# A nanobody against holo-[acyl-carrier-protein] synthase

The target was bacterial holo-[acyl-carrier-protein] synthase, the enzyme that attaches the phosphopantetheine arm to acyl carrier protein. The binder was a nanobody of 123 residues.

Target sequence: MVGVDLVEVGRIRDVASRFGDRFLKRVFTRRELEYCTGRRDPYPHLAARWAAKEAFVKALGAGFGRGIKWKDVELLPGGDRPYLVLSGRASELLGEGRAEVSISHTDSYAVAVVVIFPR

Starting nanobody: QVQLVESGGGLVQAGGSLRLSCAASGRTISGYIVGWFRQAPGKERESVAAIAVIFDLTHYADSVKGRFTISRDNSKNTVYLQMNSLKPEDTAVYYCAAEGLLSSSRLRRYAYWGQGTQVTVSS

Backbone model:
């Protein structure tokens, strides 16, 4: 099972400018925001987190309309590469499966790929 | 794509209330930012309110804060504008418009528009 998502960095910036921190706090966890706002430009990193969340729900063949919350899918920095932390409905639907993620971004775009391995 | 149809306009006395509806079809509204705009004769169209539907996050023009409320009903695929304490200067054609949230490959605001509904506030 695989999902992919491509996100325009400028789109994340535009929505954040119109709705403010309320938007960011609704979509991203505290840990995600702390990491991203520690970067010179947070928006490519926020876009990558958005893309990872979307890619995960696509890989499940689900959407956020199946009770999965945006914060249930968390992308954290790791030693070698970022990794997913799943909670709530996202964890329940994954069950005994395993999710792997890879991301990349430029100043303009972010992409995430998620592969789900069933048990 | 998404089609939008406004309703609920009419004539009302100053101080009165109206509720406008923006019914969407073709796509679920949850993937959109929906805005209300208005245009009085001889004036430029102006933004009134907006909602990021999936998040229930709202934004209002200063001229309507405290009097107007934008809201959603996802089960009816509809966005509402509750207009209270109406003033003659609120008289305009009101439009709803939509733009895709973050799944779009383009930075584009309000690509989809309804036909408008007239609101007239008499003194």
């Amino acid at each position: 099972m695989v999902g992919v998502d491509l996100v325009e960095v400028g789109r994340i910036r535009d929505v954040a400018s119109r709705f403010g921190d309320r938007f960011l706090k609704r979509v991203f966890t505290r840990r995600e925001l702390e990491y991203c706002t520690g970067r010179r430009d947070p928006y490519p990193h926020l876009a990558a987190r958005w893309a990872a969340k979307e890619a995960f729900v696509k890989a499940l063949g689900a959407g956020f309309g199946r009770g999965i919350k945006w914060k249930d899918v968390e992308l954290l920095p790791g030693g070698d590469r970022p990794y997913l932390v799943l909670s709530g409905r996202a964890s329940e639907l994954l069950g005994e499966g395993r999710a792997e993620v890879s991301i990349s971004h430029t100043d303009s775009y972010a992409v995430a790929v998620v592969v789900i391995f069933p048990r | 794509q998404v089609q939008l149809v406004e309703s609920g306009g009419g004539l009302v006395q100053a101080g009165g209330s109206l509720r406008l509806s923006c019914a969407a079809s073709g796509r679920t509204i949850s993937g959109y930012i929906v805005g209300w705009f208005r245009q009085a004769p001889g004036k430029e169209r102006e933004s009134v309110a907006a909602i990021a539907v999936i998040f229930d996050l709202t934004h209002y023009a200063d001229s309507v804060k405290g009097r107007f409320t934008i809201s959603r009903d996802n089960s009816k695929n509809t966005v509402y504008l509750q207009m209270n304490s109406l003033k003659p200067e609120d008289t305009a054609v009101y439009y709803c418009a939509a733009e895709g949230l973050l799944s779009s490959s383009r930075l584009r605001r309000y690509a989809y528009w309804g036909q408008g509904t007239q609101v007239t506030v008499s003194s």

The site on the target was mostly helical. It combined nonpolar residues (V15, F19, F23, V27, W50, W70) with charged ones (R11, D14, R18, R22, R26, E54), and a strand contributed L6 and E8. Numbering runs sequentially along each chain and follows no antibody scheme.

All structures and effects described here were computed, not measured. Each mutant was made from the incumbent, the best design up to that point, and compared with it.

## 1. I51F/F55S/E99R

In the binder's CDR2, I51 grazed target F19, while F55 packed against target F23, R26, V27, W50 and W70 and made a backbone hydrogen bond to R26. In CDR3, E99 formed salt bridges with target R11 and R18. When I51F/F55S/E99R was applied, binding was predicted to weaken greatly.

No reliable pose emerged. Removing a well-packed ring and placing a positive charge beside arginines were both plausible causes, but their effects could not be separated.

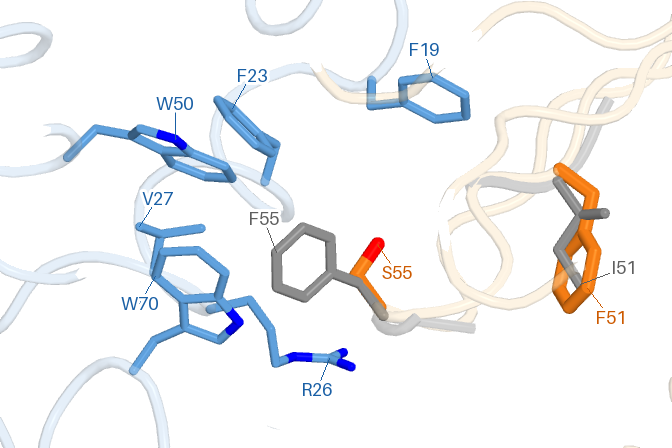
F55S and I51F overlaid on the incumbent's pose near target F19, F23, W50 and W70, with old side chains gray, new ones orange and target residues blue. These views use one predicted model apiece and draw its polar contacts as dashes; the discussion ignores those that don't recur across predictions.

## 2. I33M

Binder I33, in CDR1, packed against target F19. With I33M, the predicted direction of binding was downward.

Methionine kept that contact and reached target R18, as did binder H59. However, the salt bridge from binder E99 to R18 disappeared, along with the backbone hydrogen bond from binder L107 to target E8. The longer side chain may have disturbed its polar neighbors.

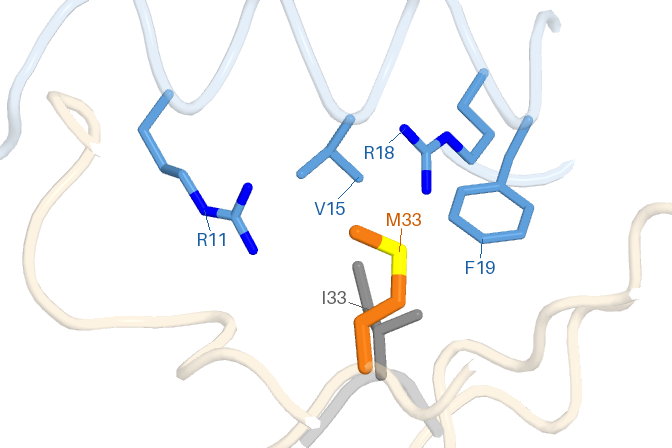
I33M beside target R11, V15, R18 and F19.

## 3. I33D

The same isoleucine, resting on target F19, was changed to aspartate. For the I33D variant, modelled binding deteriorated sharply.

The complex could not be placed with confidence. Although target arginines lay nearby, a carboxylate probably paid too much to shed its water against an aromatic ring. Together with I33M, this suggested a need for a compact nonpolar residue.

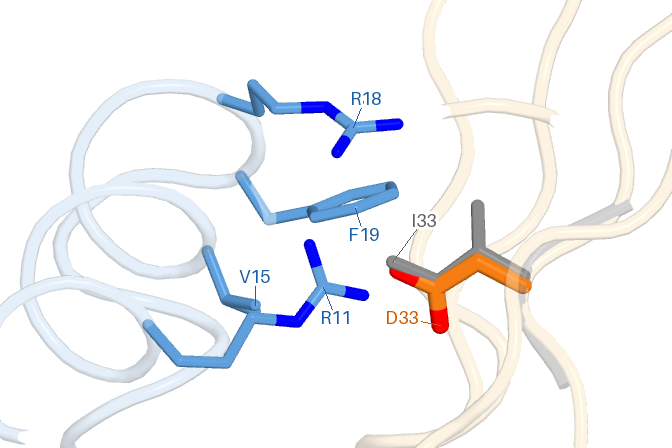
I33D overlaid on the incumbent's pose near target R11, V15, R18 and F19.

## 4. L57Q

Binder L57, in CDR2, lay against target F19, R22 and F23. On applying L57Q, contact with the target was expected to weaken severely.

Again there was no trustworthy pose. Glutamine is close to leucine in size, so the likely problem was its polar amide, for which phenylalanine rings are poor partners.

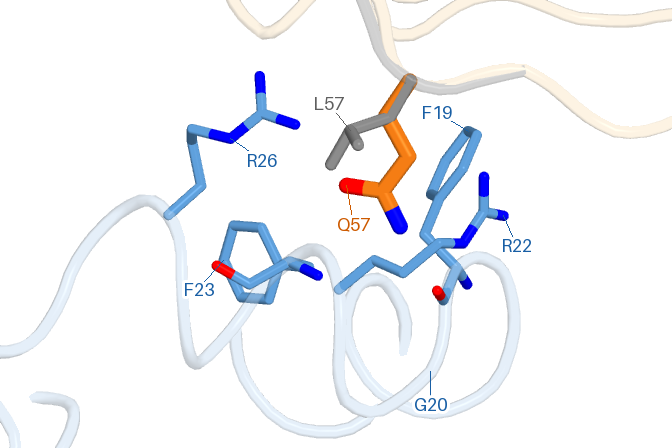
L57Q overlaid on the incumbent's pose near target F19, R22, F23 and R26.

## 5. F55W/L101E/L107F

Binder F55 sat among target F23, R26, V27, W50 and W70. In CDR3, L101 packed on target V15 and L107 on target G10 and R11, with backbone hydrogen bonds to R11 and E8, respectively. Taken together, the mutations left predicted binding about level, and the incumbent stayed.

Binder W55 kept the packing partners but lost the backbone bond to R26. E101 kept its bond but left V15, and F107 packed on E8 and R11 without bonding to E8. Binder I33 and H59 gained contact with target R18. Gains and losses may have cancelled.

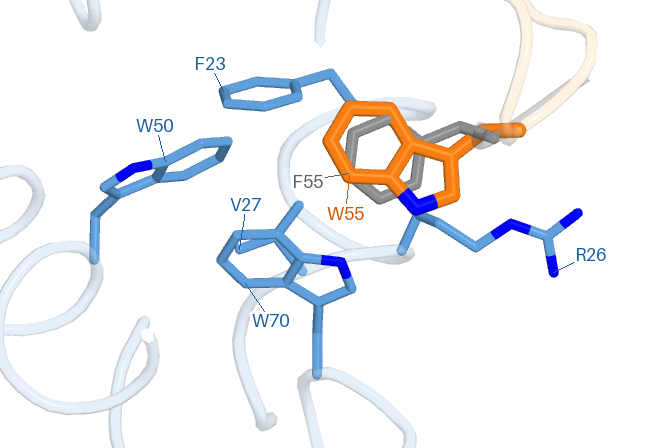
F55W among target F23, R26, V27, W50 and W70.

## 6. I54P/L107P/R109E

Binder I54 brushed target W70, L107 contacted target E8, G10 and R11, and R109 formed a salt bridge with target D14 while lying against the like-charged R18. For this variant, computed binding persisted essentially unchanged, and the mutations were not kept.

Neither proline held a steady contact, and binder E109 only grazed target R11. The lost interactions may have been worth little, or were offset by reduced repulsion, since binder E99 also no longer lay close to target D14.

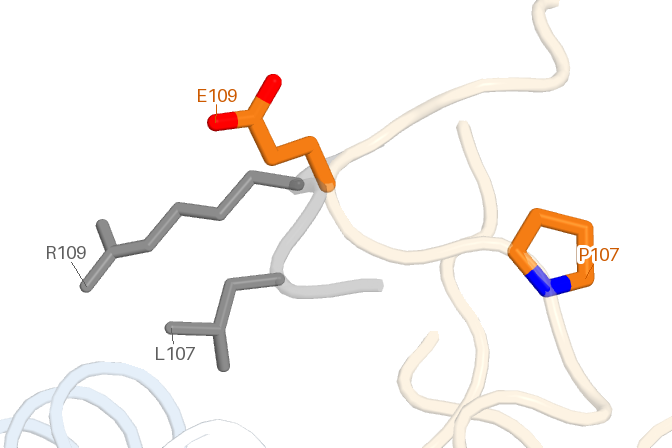
L107P and R109E, with the old binder laid onto the new pose and no target residue close enough to draw.

## 7. L57V

Here the binder's leucine on target F19, R22 and F23 was shortened to valine. When L57V was applied, binding was predicted to strengthen, and the mutant became the incumbent.

Valine retained those partners and added target R26, while binder A50 came to pack on F19. Unlike glutamine, it kept the position nonpolar, and its smaller size probably let CDR2 settle closer to the target.

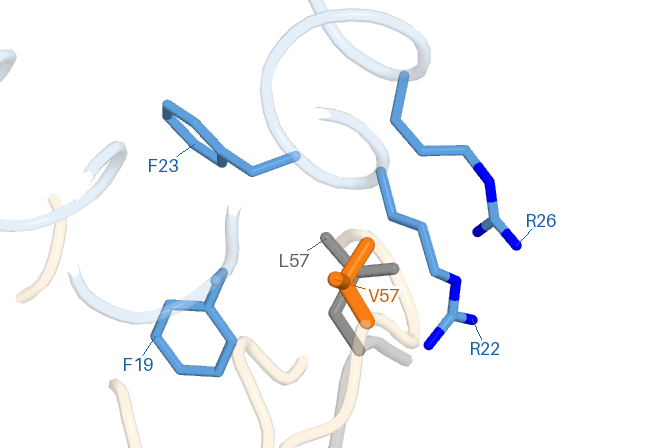
L57V against target F19, R22, F23 and R26.

## 8. S104Q

Binder S104, in CDR3, made only glancing contact with target E8. S104Q moved predicted binding in neither direction and was not retained.

Glutamine touched E8 just as lightly. At this apparently peripheral position, a longer polar side chain found nothing more to hold.

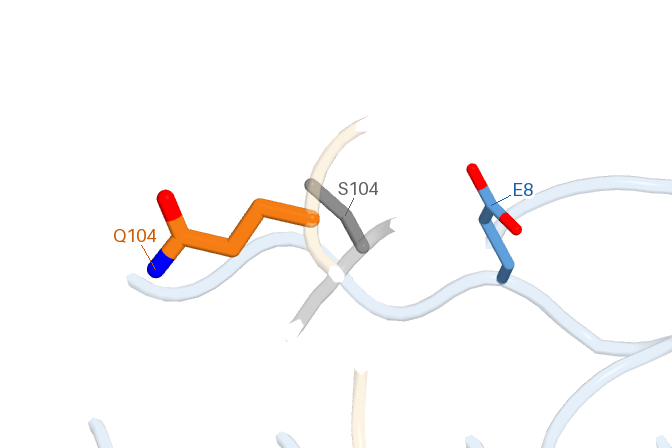
S104Q near target E8.

## 9. L101S

In the incumbent, binder L101 packed against target V15 and W50. For the L101S variant, binding was expected to deteriorate.

Serine lost both contacts and merely brushed target R11. New packing by binder H59 on target R18 and binder S105 on target L6 did not compensate. Lost nonpolar surface was the likely cost, although glutamate had been tolerated here alongside other mutations in mutant 5.

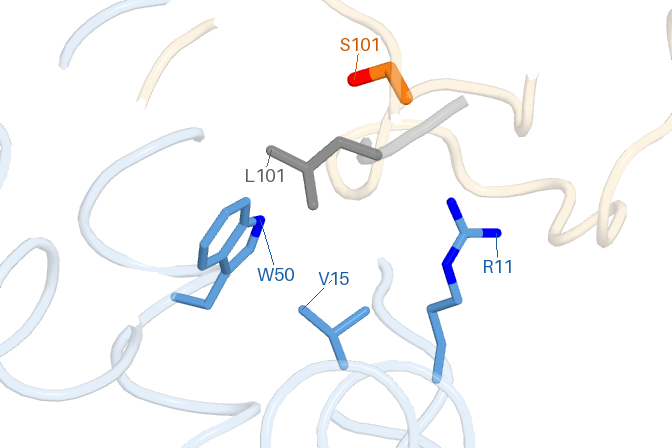
L101S near target R11, V15 and W50.

## 10. R108G

Binder R108, in CDR3, had no stable contact with the target. With R108G in place, modelled binding stayed about the same, and the incumbent stood.

Glycine made no steady contact either, which suggested that this side chain contributed little to recognition.

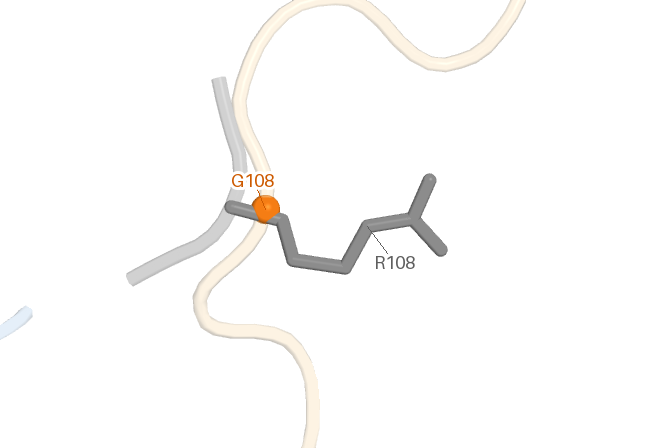
R108G, with no target residue close enough to draw.

## 11. F55Y

This mutation added a hydroxyl to binder F55, the ring enclosed by target F23, R26, V27, W50 and W70. The predicted trend in binding was steeply downward.

Tyrosine lost the packing on R26 but kept the backbone bond and the other partners. So small a change in contacts did not explain so large an effect. One possibility was that the hydroxyl was buried in a nonpolar pocket with no hydrogen-bonding partner.

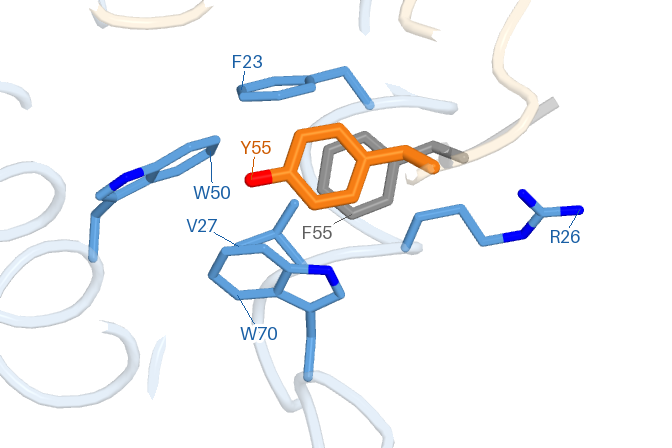
F55Y among target F23, R26, V27, W50 and W70.

## 12. V57L/L102G/R106P

Binder V57 packed on target F19, R22, F23 and R26. In CDR3, L102 lay against target W50 and W70, and R106 skimmed target E8. For the combined variant, predicted binding held roughly steady, so the incumbent remained.

Leucine kept valine's partners, but binder A50 left F19, and G102 only grazed target E54. Binder P106 gained a backbone hydrogen bond to target R11, and binder S103 a hydrogen bond to target D5. These bonds may have made up for the lost packing.

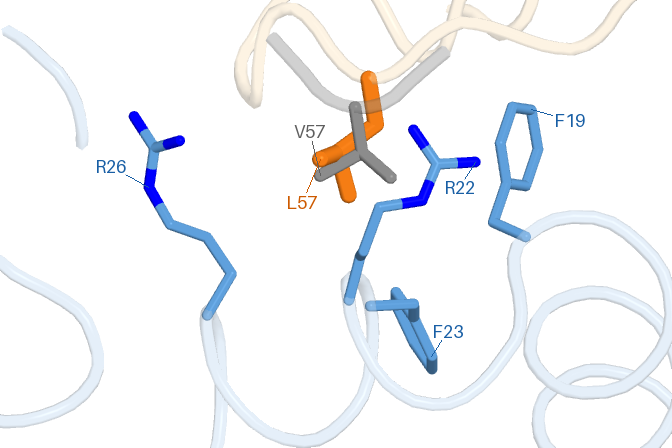
V57L against target F19, R22, F23 and R26.

## 13. I51M

Binder I51 lay at the edge of the interface, in light contact with target F19. Once I51M was applied, binding was predicted to strengthen, and this mutant became the incumbent.

Methionine touched F19 just as faintly, so the contacts did not account for the gain. An indirect effect on the shape of CDR2 was conceivable.

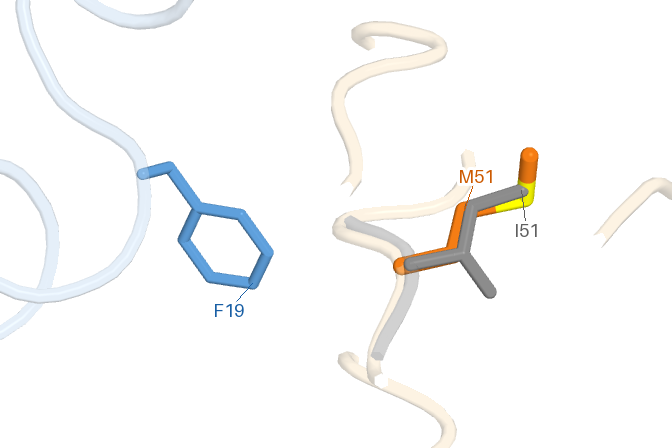
I51M near target F19.

## 14. Y110T

Binder Y110, in CDR3, made a hydrogen bond with target R18. Y110T sent computed binding downward.

Threonine made no lasting contact, probably because its hydroxyl could not reach as far. Binder V57 also lost its packing on target R26, and binder R109 moved near the like-charged target R11, so the cost may have extended beyond the missing bond.

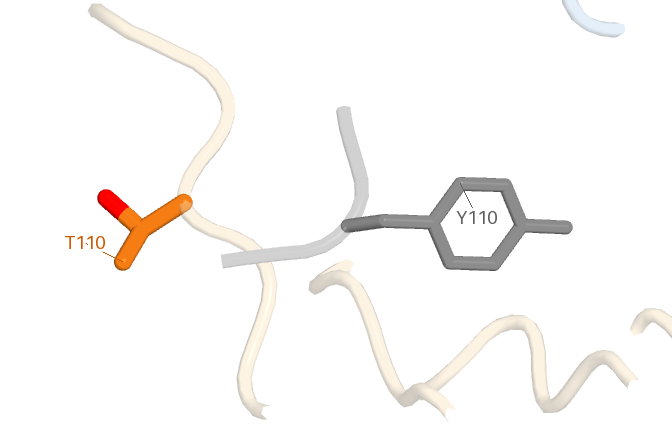
Y110T, with the old binder laid onto the new pose and no target residue close enough to draw.

## 15. A52I/G100D/S105A

Binder A52, in CDR2, packed on target F19. In CDR3, G100 made a backbone hydrogen bond to target R11, and S105 had no steady contact. For this variant, predicted binding improved, and all three mutations passed into the new incumbent.

Binder I52 reached target F23 as well as F19, D100 kept the backbone bond, and A105 brushed target L6 and E8. Binder L107 gained packing on target D14, while L101 left target V15. Fuller coverage of the phenylalanines and an acid near R11 were both plausible benefits, but no mutation was tested alone.

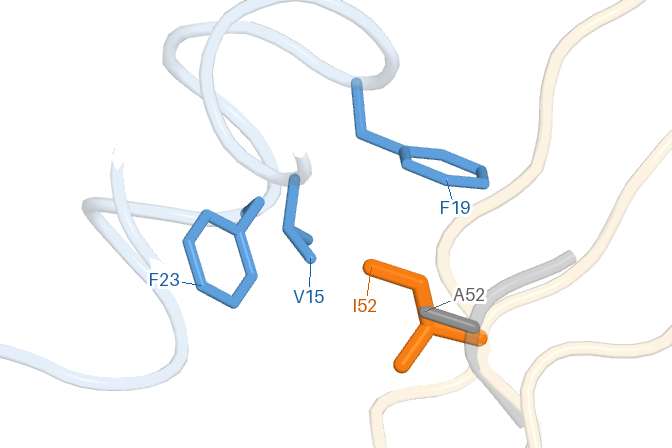
A52I beside target V15, F19 and F23.

## 16. F55W

Binder F55 still occupied the pocket of target F23, R26, V27, W50 and W70. When F55W was applied by itself, binding was expected to weaken.

Tryptophan lost contact with W50 and the backbone bond to R26. Binder V57 came away from F23 and R26, and binder L101 from W50, though binder L107 gained target G10. The larger ring probably pushed the surfaces apart. Its neutral showing in mutant 5 had come with other mutations and a different incumbent.

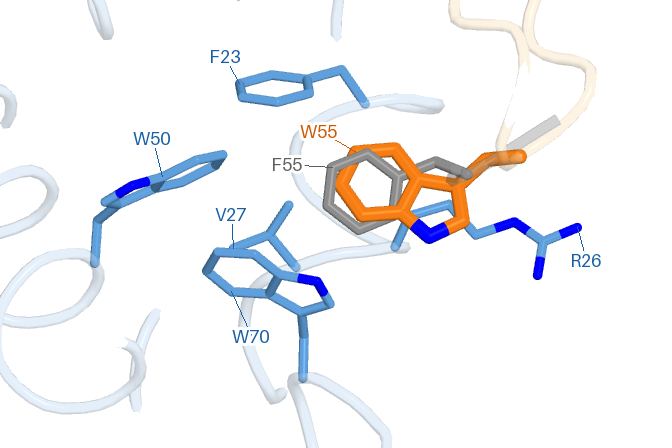
F55W among target F23, R26, V27, W50 and W70.

## 17. R106Y

Binder R106 lightly touched target E8 and R11. R106Y produced no clear shift in predicted binding and was not carried forward.

Tyrosine grazed only E8, and binder L107 lost its packing on target D14. The arginine's charge thus appeared to matter little here.

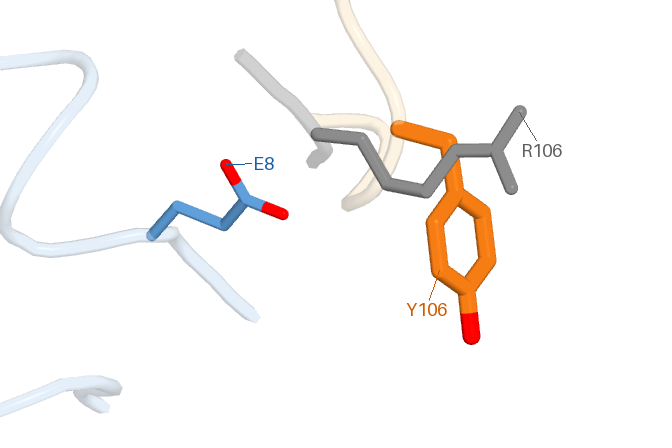
R106Y near target E8.

## 18. L102W

Binder L102 packed against target W50 and W70. For the L102W variant, modelled binding persisted much as before, and the incumbent was kept.

Tryptophan added target E54, and binder A105 gained a backbone bond to target E8. In exchange, binder I33, L101 and L107 lost packing on target V15, W50 and R11, respectively. The extra bulk seemed only to redistribute contact.

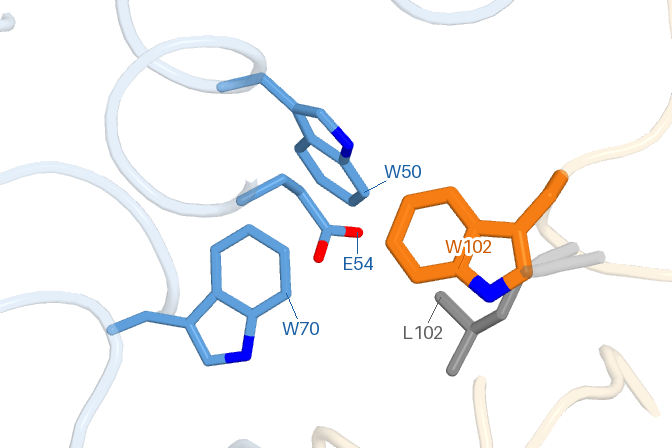
L102W near target W50, E54 and W70, with the old binder laid onto the new pose.

## What the target wanted from a binder

The best design was mutant 15, which differed from the start by I51M/A52I/L57V/G100D/S105A. Its interface was modelled with confidence, and its predicted binding was far better than the starting nanobody's.

Final nanobody: QVQLVESGGGLVQAGGSLRLSCAASGRTISGYIVGWFRQAPGKERESVAAMIVIFDVTHYADSVKGRFTISRDNSKNTVYLQMNSLKPEDTAVYYCAAEDLLSSARLRRYAYWGQGTQVTVSS

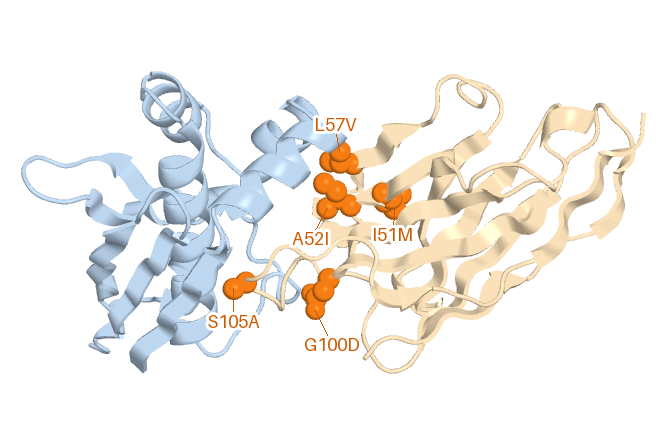
The final complex, with the target pale blue, the binder pale orange and side chains that differ from the start shown as orange spheres.

The predictions favored a closely fitted nonpolar core. Binder position 55 did best with phenylalanine in the pocket lined by target F23, V27, W50 and W70. Around target F19, they favored isoleucine at binder position 33 and valine at 57. Isoleucine at 52 belonged to a favorable combination, and methionine at 51 helped for reasons that remained unclear.

In the binder's CDR3, the predictions favored leucine at 101 against target W50 and tyrosine at 110 to reach target R18. Binder E99 paired with target R11 and R18, though its contribution was never isolated. Binder positions 102, 104, 106 and 108 tolerated the substitutions tried, as did 107 and 109 within combinations.

The changes to avoid, by these predictions, were a polar residue at binder position 33 or 57, a longer chain at 33, a hydroxyl or larger ring at 55, and small polar replacements at 101 or 110.